Shaping a minibinder for a Streptomyces DUF5666 protein

The starting design is an 85-residue minibinder set against a DUF5666 domain-containing protein from Streptomyces.

Target sequence: MSEYGNGFACTAGAEDFTATAHRHGKGGRRVTVKGTCACRTPGYRLQLDLASPPIVPVPEELHLELAEVAPTGTVAQVITPTDVEGEFEIGDEVERVVIRNRNITVLVKEG

Starting binder: GIKELEGKLVKLRVILEKRDFILRFRLKNGIATIEPGAKRKNNGKAYKYQIPFKSLEELKKAIIEAIKYNYGINAKSVEIIEVKN

This is the structural model for those sequences.
């Protein structure tokens, strides 16, 4: 679990995330990545995006980044659990998800 | 030449020391725009990564430099292995 700091307002650890893959008809393989992070205040929104740059020299890895969108205005200073979810079309070779900016690796489980 | 590739999606094989991997770029008007192998479902932020180029050799060099900058890896070569609309 990463702690606050290093430009982050929310903690994130590998144990906070799951990655589950499944197929949708002939539309290919998809992975749903879910997590819950403890943010310094209420009002944060979390988003999973493809990592920048989206060049990944390891075909078995899907690289994401966890983006934080800070609340606007005055907010309480209360640690607040905050959910995030993303869904991605992936190739058959993808076996794990790397959240690049948090140095987290999560194995993909077949659902 | 590059005119034959205008508007095309090119699949590039990047050769490393012990393995290779694939990149896909749409080539148009001197800009190579990446098309990642994974795509976010549901409408979210559109991601764009672009490399300007004046020649195919310039594009290949820029890709090698980006890999070195971001990963510390020295790619040996970049080959075009597929071109499609």
């Amino acid at each position: 679990m990463s702690e606050y700091g290093n430009g982050f307002a929310c903690t994130a650890g590998a144990e906070d995330f799951t990655a589950t893959a499944h197929r949708h008809g002939k539309g290919g393989r998809r992975v749903t990545v879910k997590g819950t992070c403890a943010c310094r205040t209420p009002g944060y929104r979390l988003q999973l995006d493809l990592a920048s740059p989206p060049i990944v020299p390891v075909p078995e890895e899907l690289h994401l980044e966890l983006a934080e969108v800070a609340p606007t205005g005055t907010v309480a200073q209360v640690i607040t659990p905050t959910d995030v979810e993303g869904e991605f079309e992936i190739g058959d070779e993808v076996e794990r998800v790397v959240i690049r900016n948090r140095n987290i690796t999560v194995l993909v489980k077949e659902g | 030449g590059i005119k034959e590739l205008e508007g095309k999606l090119v699949k590039l094989r990047v050769i490393l020391e012990k393995r290779d991997f694939i990149l896909r770029f749409r080539l148009k008007n001197g800009i190579a725009t990446i098309e990642p192998g994974a795509k976010r479902k549901n409408n979210g932020k559109a991601y764009k990564y672009q490399i300007p180029f004046k020649s195919l050799e310039e594009l290949k060099k820029a890709i090698i430099e980006a890999i070195k900058y971001n990963y510390g890896i020295n790619a040996k070569s970049v080959e075009i292995i597929e071109v499609k609309n």

The binder sits across two patches. Its F21, Y49 and Y71, with their neighbours, gather around a proline-rich target loop running from P53 to E60. Meanwhile, binder loop residues K39 to K41 lie along a target strand, making backbone hydrogen bonds with its E87 and E89. All structures and outcomes here are computed predictions, not measurements.

Each round mutates the incumbent, the best design so far, and is compared with it.

Round 1. Does N70D affect how the binder binds the target?

Result: It doesn't appear to; predicted binding is about the same, and the incumbent stays. N70, in the binder's first helix, rests against target P53. The similarly sized but charged aspartate only grazes that proline, and binder P36 loses target L50, suggesting that neither contact is critical.

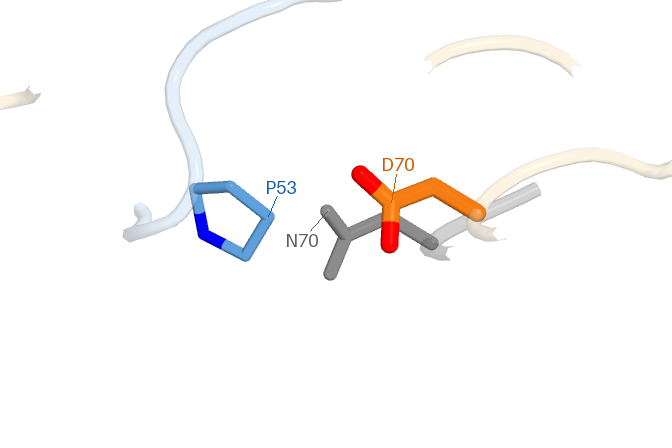
N70D beside target P53, with the old side chain gray, the new one orange and target residues blue. Each close-up shows one of several predicted models, with close polar atoms joined by dashes; a bond that most other predictions lack is treated as absent in the text.

Round 2. Is the F21I and K41R variant likely to gain or lose affinity?

Result: It is predicted to lose a great deal, and is dropped. In the incumbent, F21 reaches from the second strand to target I55, V56, P57 and P59, while binder K41 forms a salt bridge with target E89 close to the target's positive R30. Isoleucine removes the aromatic ring, and arginine keeps the charge on a larger group. The variant cannot be placed reliably on the target, so its contacts are unknown, and neither mutation can be blamed alone.

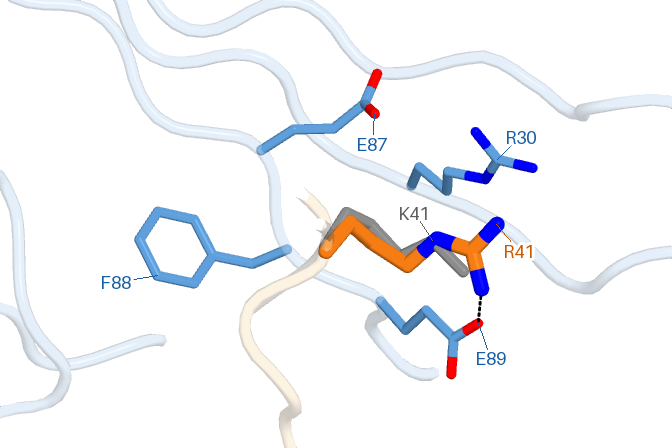
K41R with target R30, E87, F88 and E89.

Round 3. Would the K41L and Y47E variant outcompete the incumbent?

Result: Yes, it is predicted to, and it becomes the incumbent. Binder L41 gives up the salt bridge to target E89 but still lies against target R30, E87, F88 and E89, keeping the backbone hydrogen bond to E87. Removing a positive charge beside R30 may relieve repulsion. Binder E47 only brushes target S52, whereas tyrosine hydrogen-bonded to it and also touched target P54. The gain belongs to the pair, since neither mutation is tested separately.

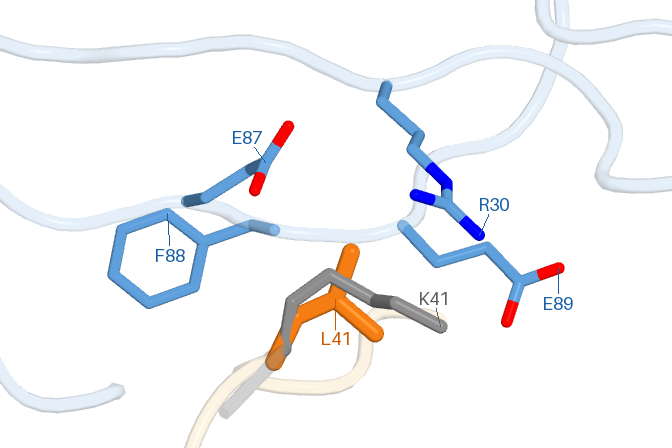
K41L with target R30, E87, F88 and E89.

Round 4. Which direction does binding move with L16Q?

Result: Sharply downward in the prediction, so L16 stays. Either side chain in this binder loop only skims target P57. Elsewhere, binder E47 gains a hydrogen bond to target S52, and binder F21 loses target I55. These small shifts hardly explain so large a drop; perhaps leucine supports the binder's own structure here.

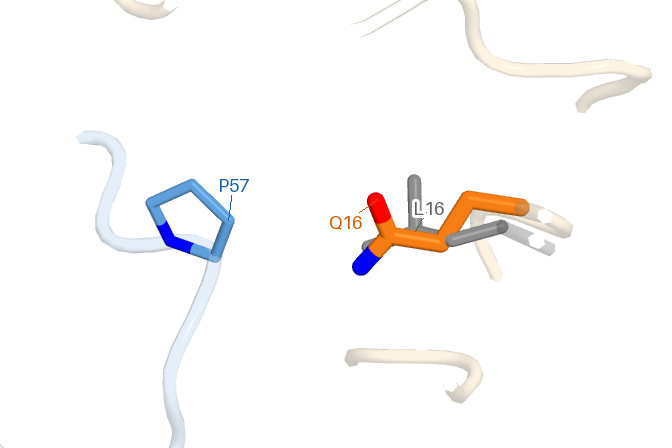
L16Q near target P57.

Round 5. Would the R40N variant be preferred over the incumbent for engaging the target?

Result: Yes, it is modelled to bind better, and R40N is carried forward. Arginine's hydrogen bond to the target's L48 backbone and its salt bridge with target D49 both go, while contact with target F88 remains. Nearby, binder N42 now meets target G86 and hydrogen-bonds to the backbone of target E87. The shorter side chain may let this loop settle more closely along the target strand.

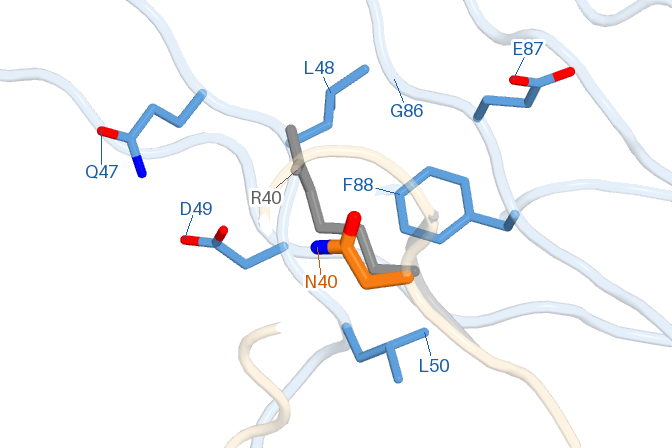
R40N with target residues including L48, D49, G86, E87 and F88.

Round 6. Does E47T favour or disfavour binding?

Result: It is predicted to do neither, and the incumbent keeps E47. In the current design, that glutamate hydrogen-bonds to target S52. Threonine instead bonds to the backbone of target L50 and sits against target S52 and P54. The new contacts bring no clear advantage, which suggests some latitude at this loop position.

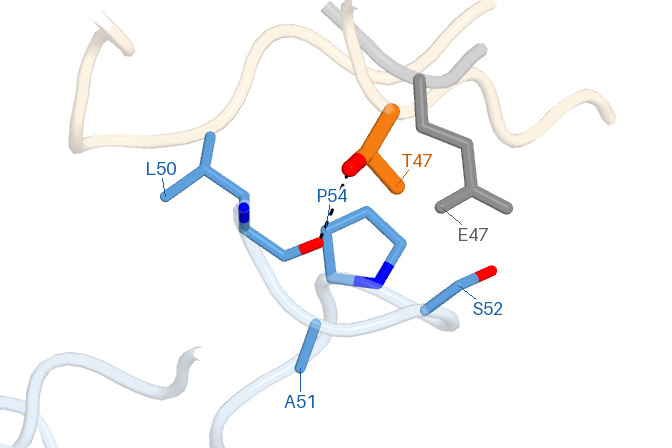
E47T with target L50, A51, S52 and P54.

Round 7. Do K39Q and Y49F together affect binding?

Result: They seem to: predicted binding weakens greatly, and neither is kept. Binder K39 pairs its backbone with that of target E89, and binder Y49, on the fourth strand, covers target P53, P54 and I55. Glutamine removes a charge and phenylalanine only a hydroxyl, yet no dependable bound arrangement emerges. Contacts therefore cannot explain the loss, which could stem from either mutation or both.

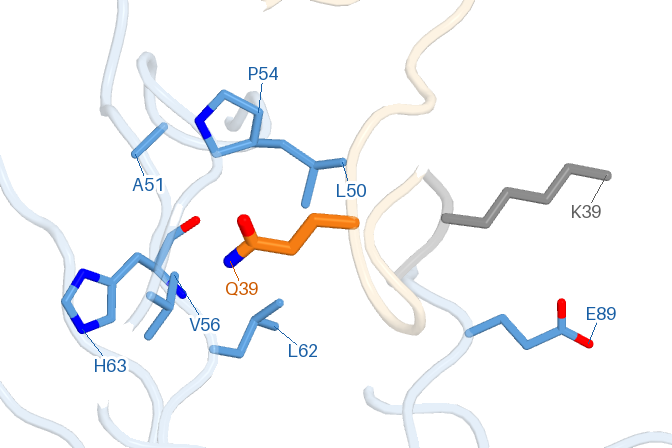
K39Q, laid onto the earlier design's pose, with target residues including L50, L62, H63 and E89.

Round 8. Is the F21L and Y49W variant likely to gain or lose affinity?

Result: A large loss is predicted, so the incumbent stands. Binder F21 and Y49 both meet target I55 and between them cover much of the proline-rich loop. One side chain shrinks while the other grows, which may spoil that fit. The variant's position on the target is too uncertain to show new contacts, and the two effects cannot be separated.

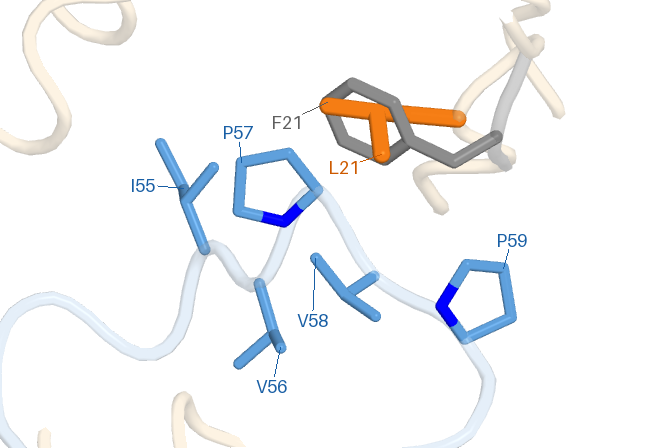
F21L, laid onto the earlier design's pose, with target I55 through P59.

Round 9. Would the Y71W variant outcompete the incumbent?

Result: No, it is expected to lose by a wide margin, and Y71 stays. From the binder's first helix, tyrosine hydrogen-bonds to target R100 and the target's I55 backbone while resting on I55 and P57. Tryptophan keeps the backbone bond and touches target P57, H63 and R100, but loses the R100 hydrogen bond and the packing against I55. Binder F21 also loses target V56, and binder P36 loses target L50 and P54, so the larger ring may push the surfaces out of register.

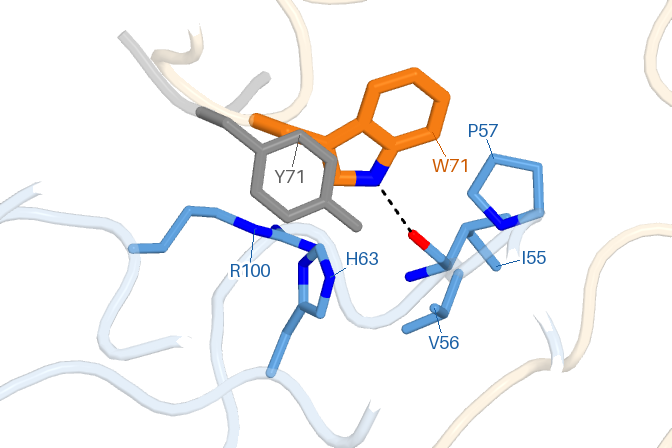
Y71W, with the old binder laid onto the new pose, beside target I55, V56, P57, H63 and R100.

Round 10. Which direction does binding move with G37K?

Result: Upward, by prediction, and this variant becomes the incumbent. Glycine in this binder loop scarcely reaches target E89, whereas lysine extends to a salt bridge with target E93. Binder P36 loses target L50 and binder N42 loses target G86, but a positive charge beside this acidic stretch plausibly outweighs both losses.

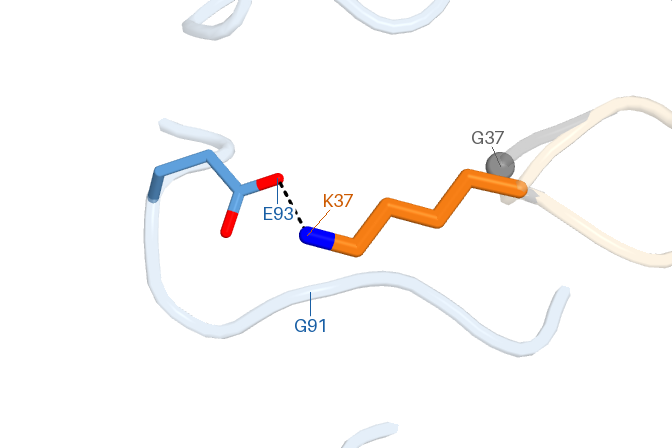
G37K with target G91 and E93.

Round 11. Would the L41T variant be preferred over the incumbent?

Result: No, the incumbent is predicted to bind better and is retained. Threonine keeps leucine's contacts with target R30, E87, F88 and E89, including the backbone pairing, and adds hydrogen bonds to E87. Those bonds may not repay the cost of stripping water from polar groups and giving up leucine's larger nonpolar surface.

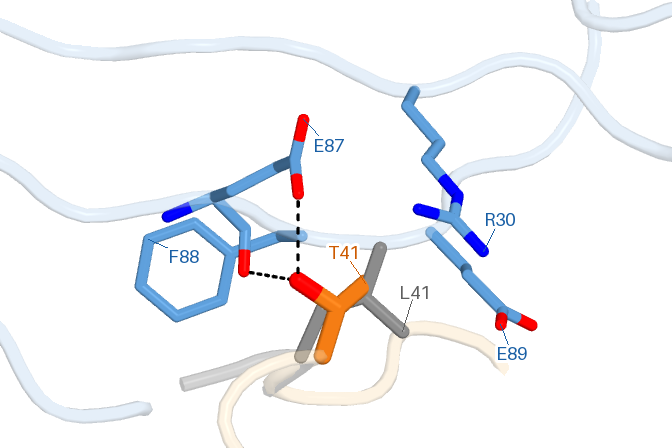
L41T with target R30, E87, F88 and E89.

Round 12. Does L41N favour or disfavour binding?

Result: It disfavours binding in the model, so L41 remains. Asparagine is close to leucine in size but polar. It makes only glancing contact with target R30, E87 and E89, losing target F88 and the backbone bond to E87. Together with the threonine result, this suggests that nonpolar packing matters here despite the charged surroundings.

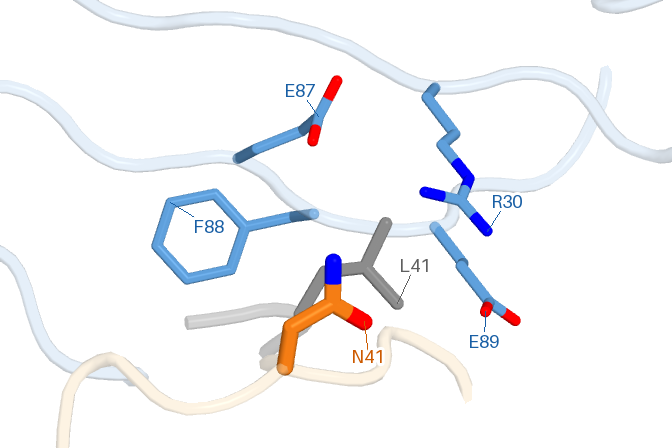
L41N with target R30, E87, F88 and E89.

Round 13. Do F21I and Y49S together affect binding?

Result: They seem to: computed binding weakens severely, and both are discarded. Binder I21 keeps target P57 and P59 but loses I55 and V56, while binder S49 retains only target P54. The surroundings shift too: binder L23 leaves target I55, binder I34 moves from target P54 to I55, and binder I67 and Y71 pick up target P57 and V56 respectively. Binder K37 loses its salt bridge with target E93. Removing both rings probably leaves the target loop poorly enclosed, though each mutation's share is unknown.

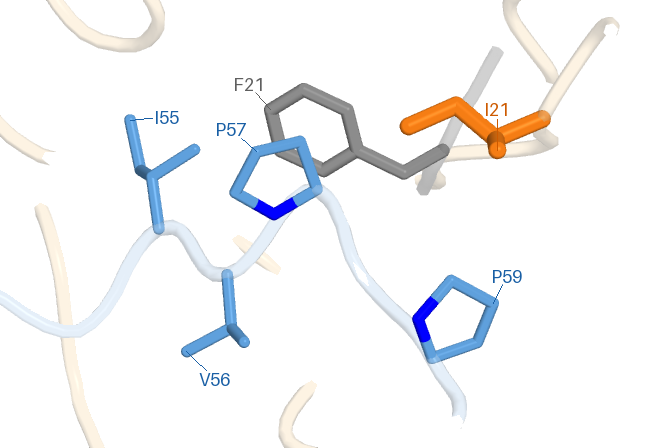
F21I with target I55, V56, P57 and P59.

Round 14. Is the R19I variant likely to gain or lose affinity?

Result: It is predicted to lose affinity, and R19 is kept. This binder loop arginine lies against target P59 and forms a salt bridge with target E60. Isoleucine, shorter and uncharged, merely grazes target P57 and P59. Binder N42 regains target G86, apparently too little to replace the lost charge pair and packing.

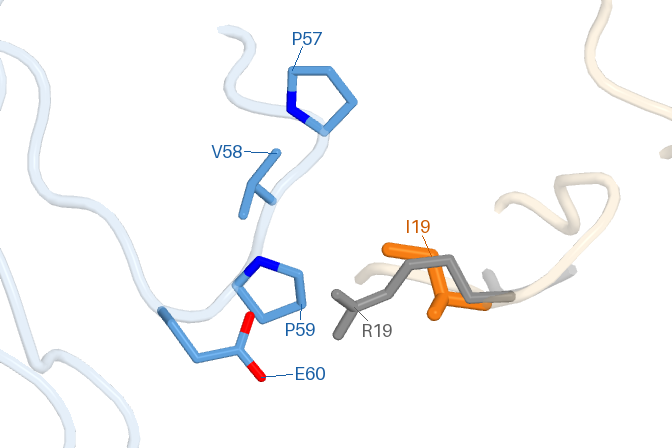
R19I with target P57, V58, P59 and E60.

Round 15. Would the L16Y and P36W variant outcompete the incumbent?

Result: No, it is predicted to fall far behind, and is set aside. Binder Y16 presses on target P57 and hydrogen-bonds to its backbone, where leucine hardly reached. Binder W36 keeps proline's contact with target P54 and adds target L50. These added contacts do not explain the loss. Bulky rings, or the removal of proline's rigidity, might disturb the binder's loops.

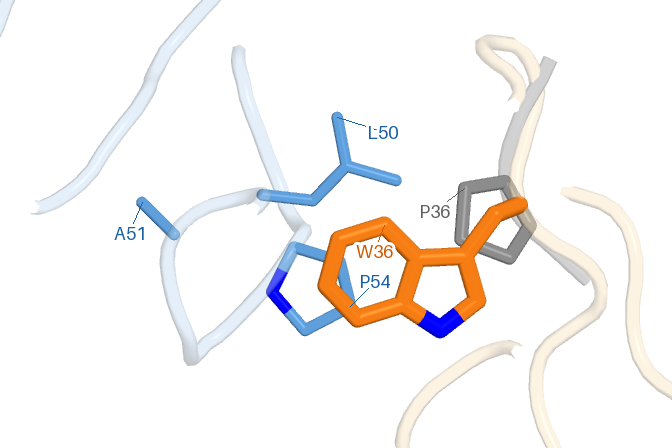
P36W with target L50, A51 and P54.

Round 16. Which direction does binding move with R19P and F21M?

Result: Steeply downward in the prediction, leaving the incumbent unchanged. Binder P19 makes no lasting contact, giving up target P59 and the E60 salt bridge. Binder M21 holds target I55 and P57 but loses V56 and P59. Binder E47 gains target L50, while binder K37 loses its bridge to target E93. The pair probably loosens the grip on the P59 end of the target loop.

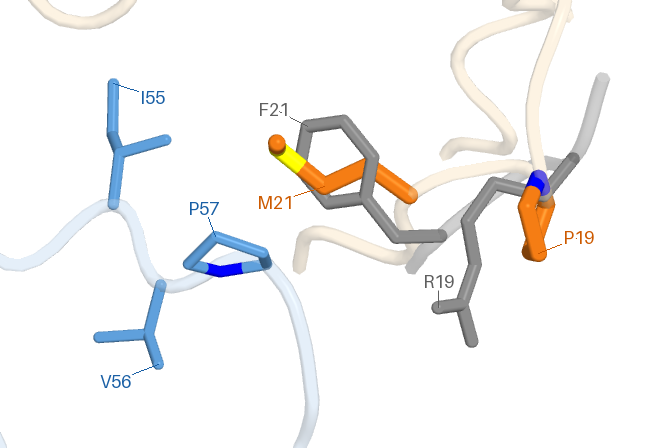
F21M and R19P, with the old binder laid onto the new pose, beside target I55, V56 and P57.

The best design overall comes from round 10 and carries G37K, R40N, L41 in place of K41, and Y47E. It is predicted to bind far better than the starting design, with a confidently modelled interface.

Final binder: GIKELEGKLVKLRVILEKRDFILRFRLKNGIATIEPKAKNLNNGKAEKYQIPFKSLEELKKAIIEAIKYNYGINAKSVEIIEVKN

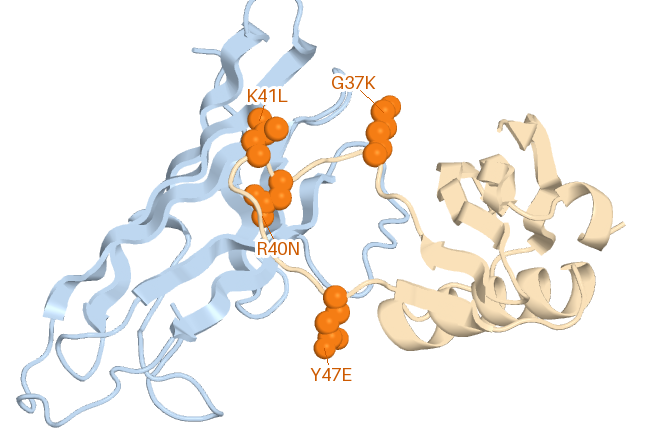
The whole final complex, with the target pale blue, the binder pale orange and side chains that differ from the start as orange spheres.

What does this target want from a binder? Around its proline-rich loop, the predictions favour a close-fitting set of aromatic rings: binder F21, Y49 and Y71, supported by L23, I34, P36 and I73. Tyrosine at 71 supplies both packing and hydrogen bonds, and tryptophan is a poor substitute. Every variant altering binder 21 or 49 fares far worse, though always with two mutations at once.

Along the target's E87 to E89 strand, the predictions favour backbone hydrogen bonds from the binder loop, with compact asparagine over arginine at 40 and nonpolar leucine over threonine or asparagine at 41. They also favour positive side chains at binder 19 and 37, facing target E60 and E93. Binder 47 tolerates glutamate or threonine, and 70 asparagine or aspartate.

The predictions argue against resizing the aromatic rings, making binder 41 polar, removing the charge at 19, or replacing L16 just because it hardly meets the target. Added contacts alone are no assurance of better predicted binding.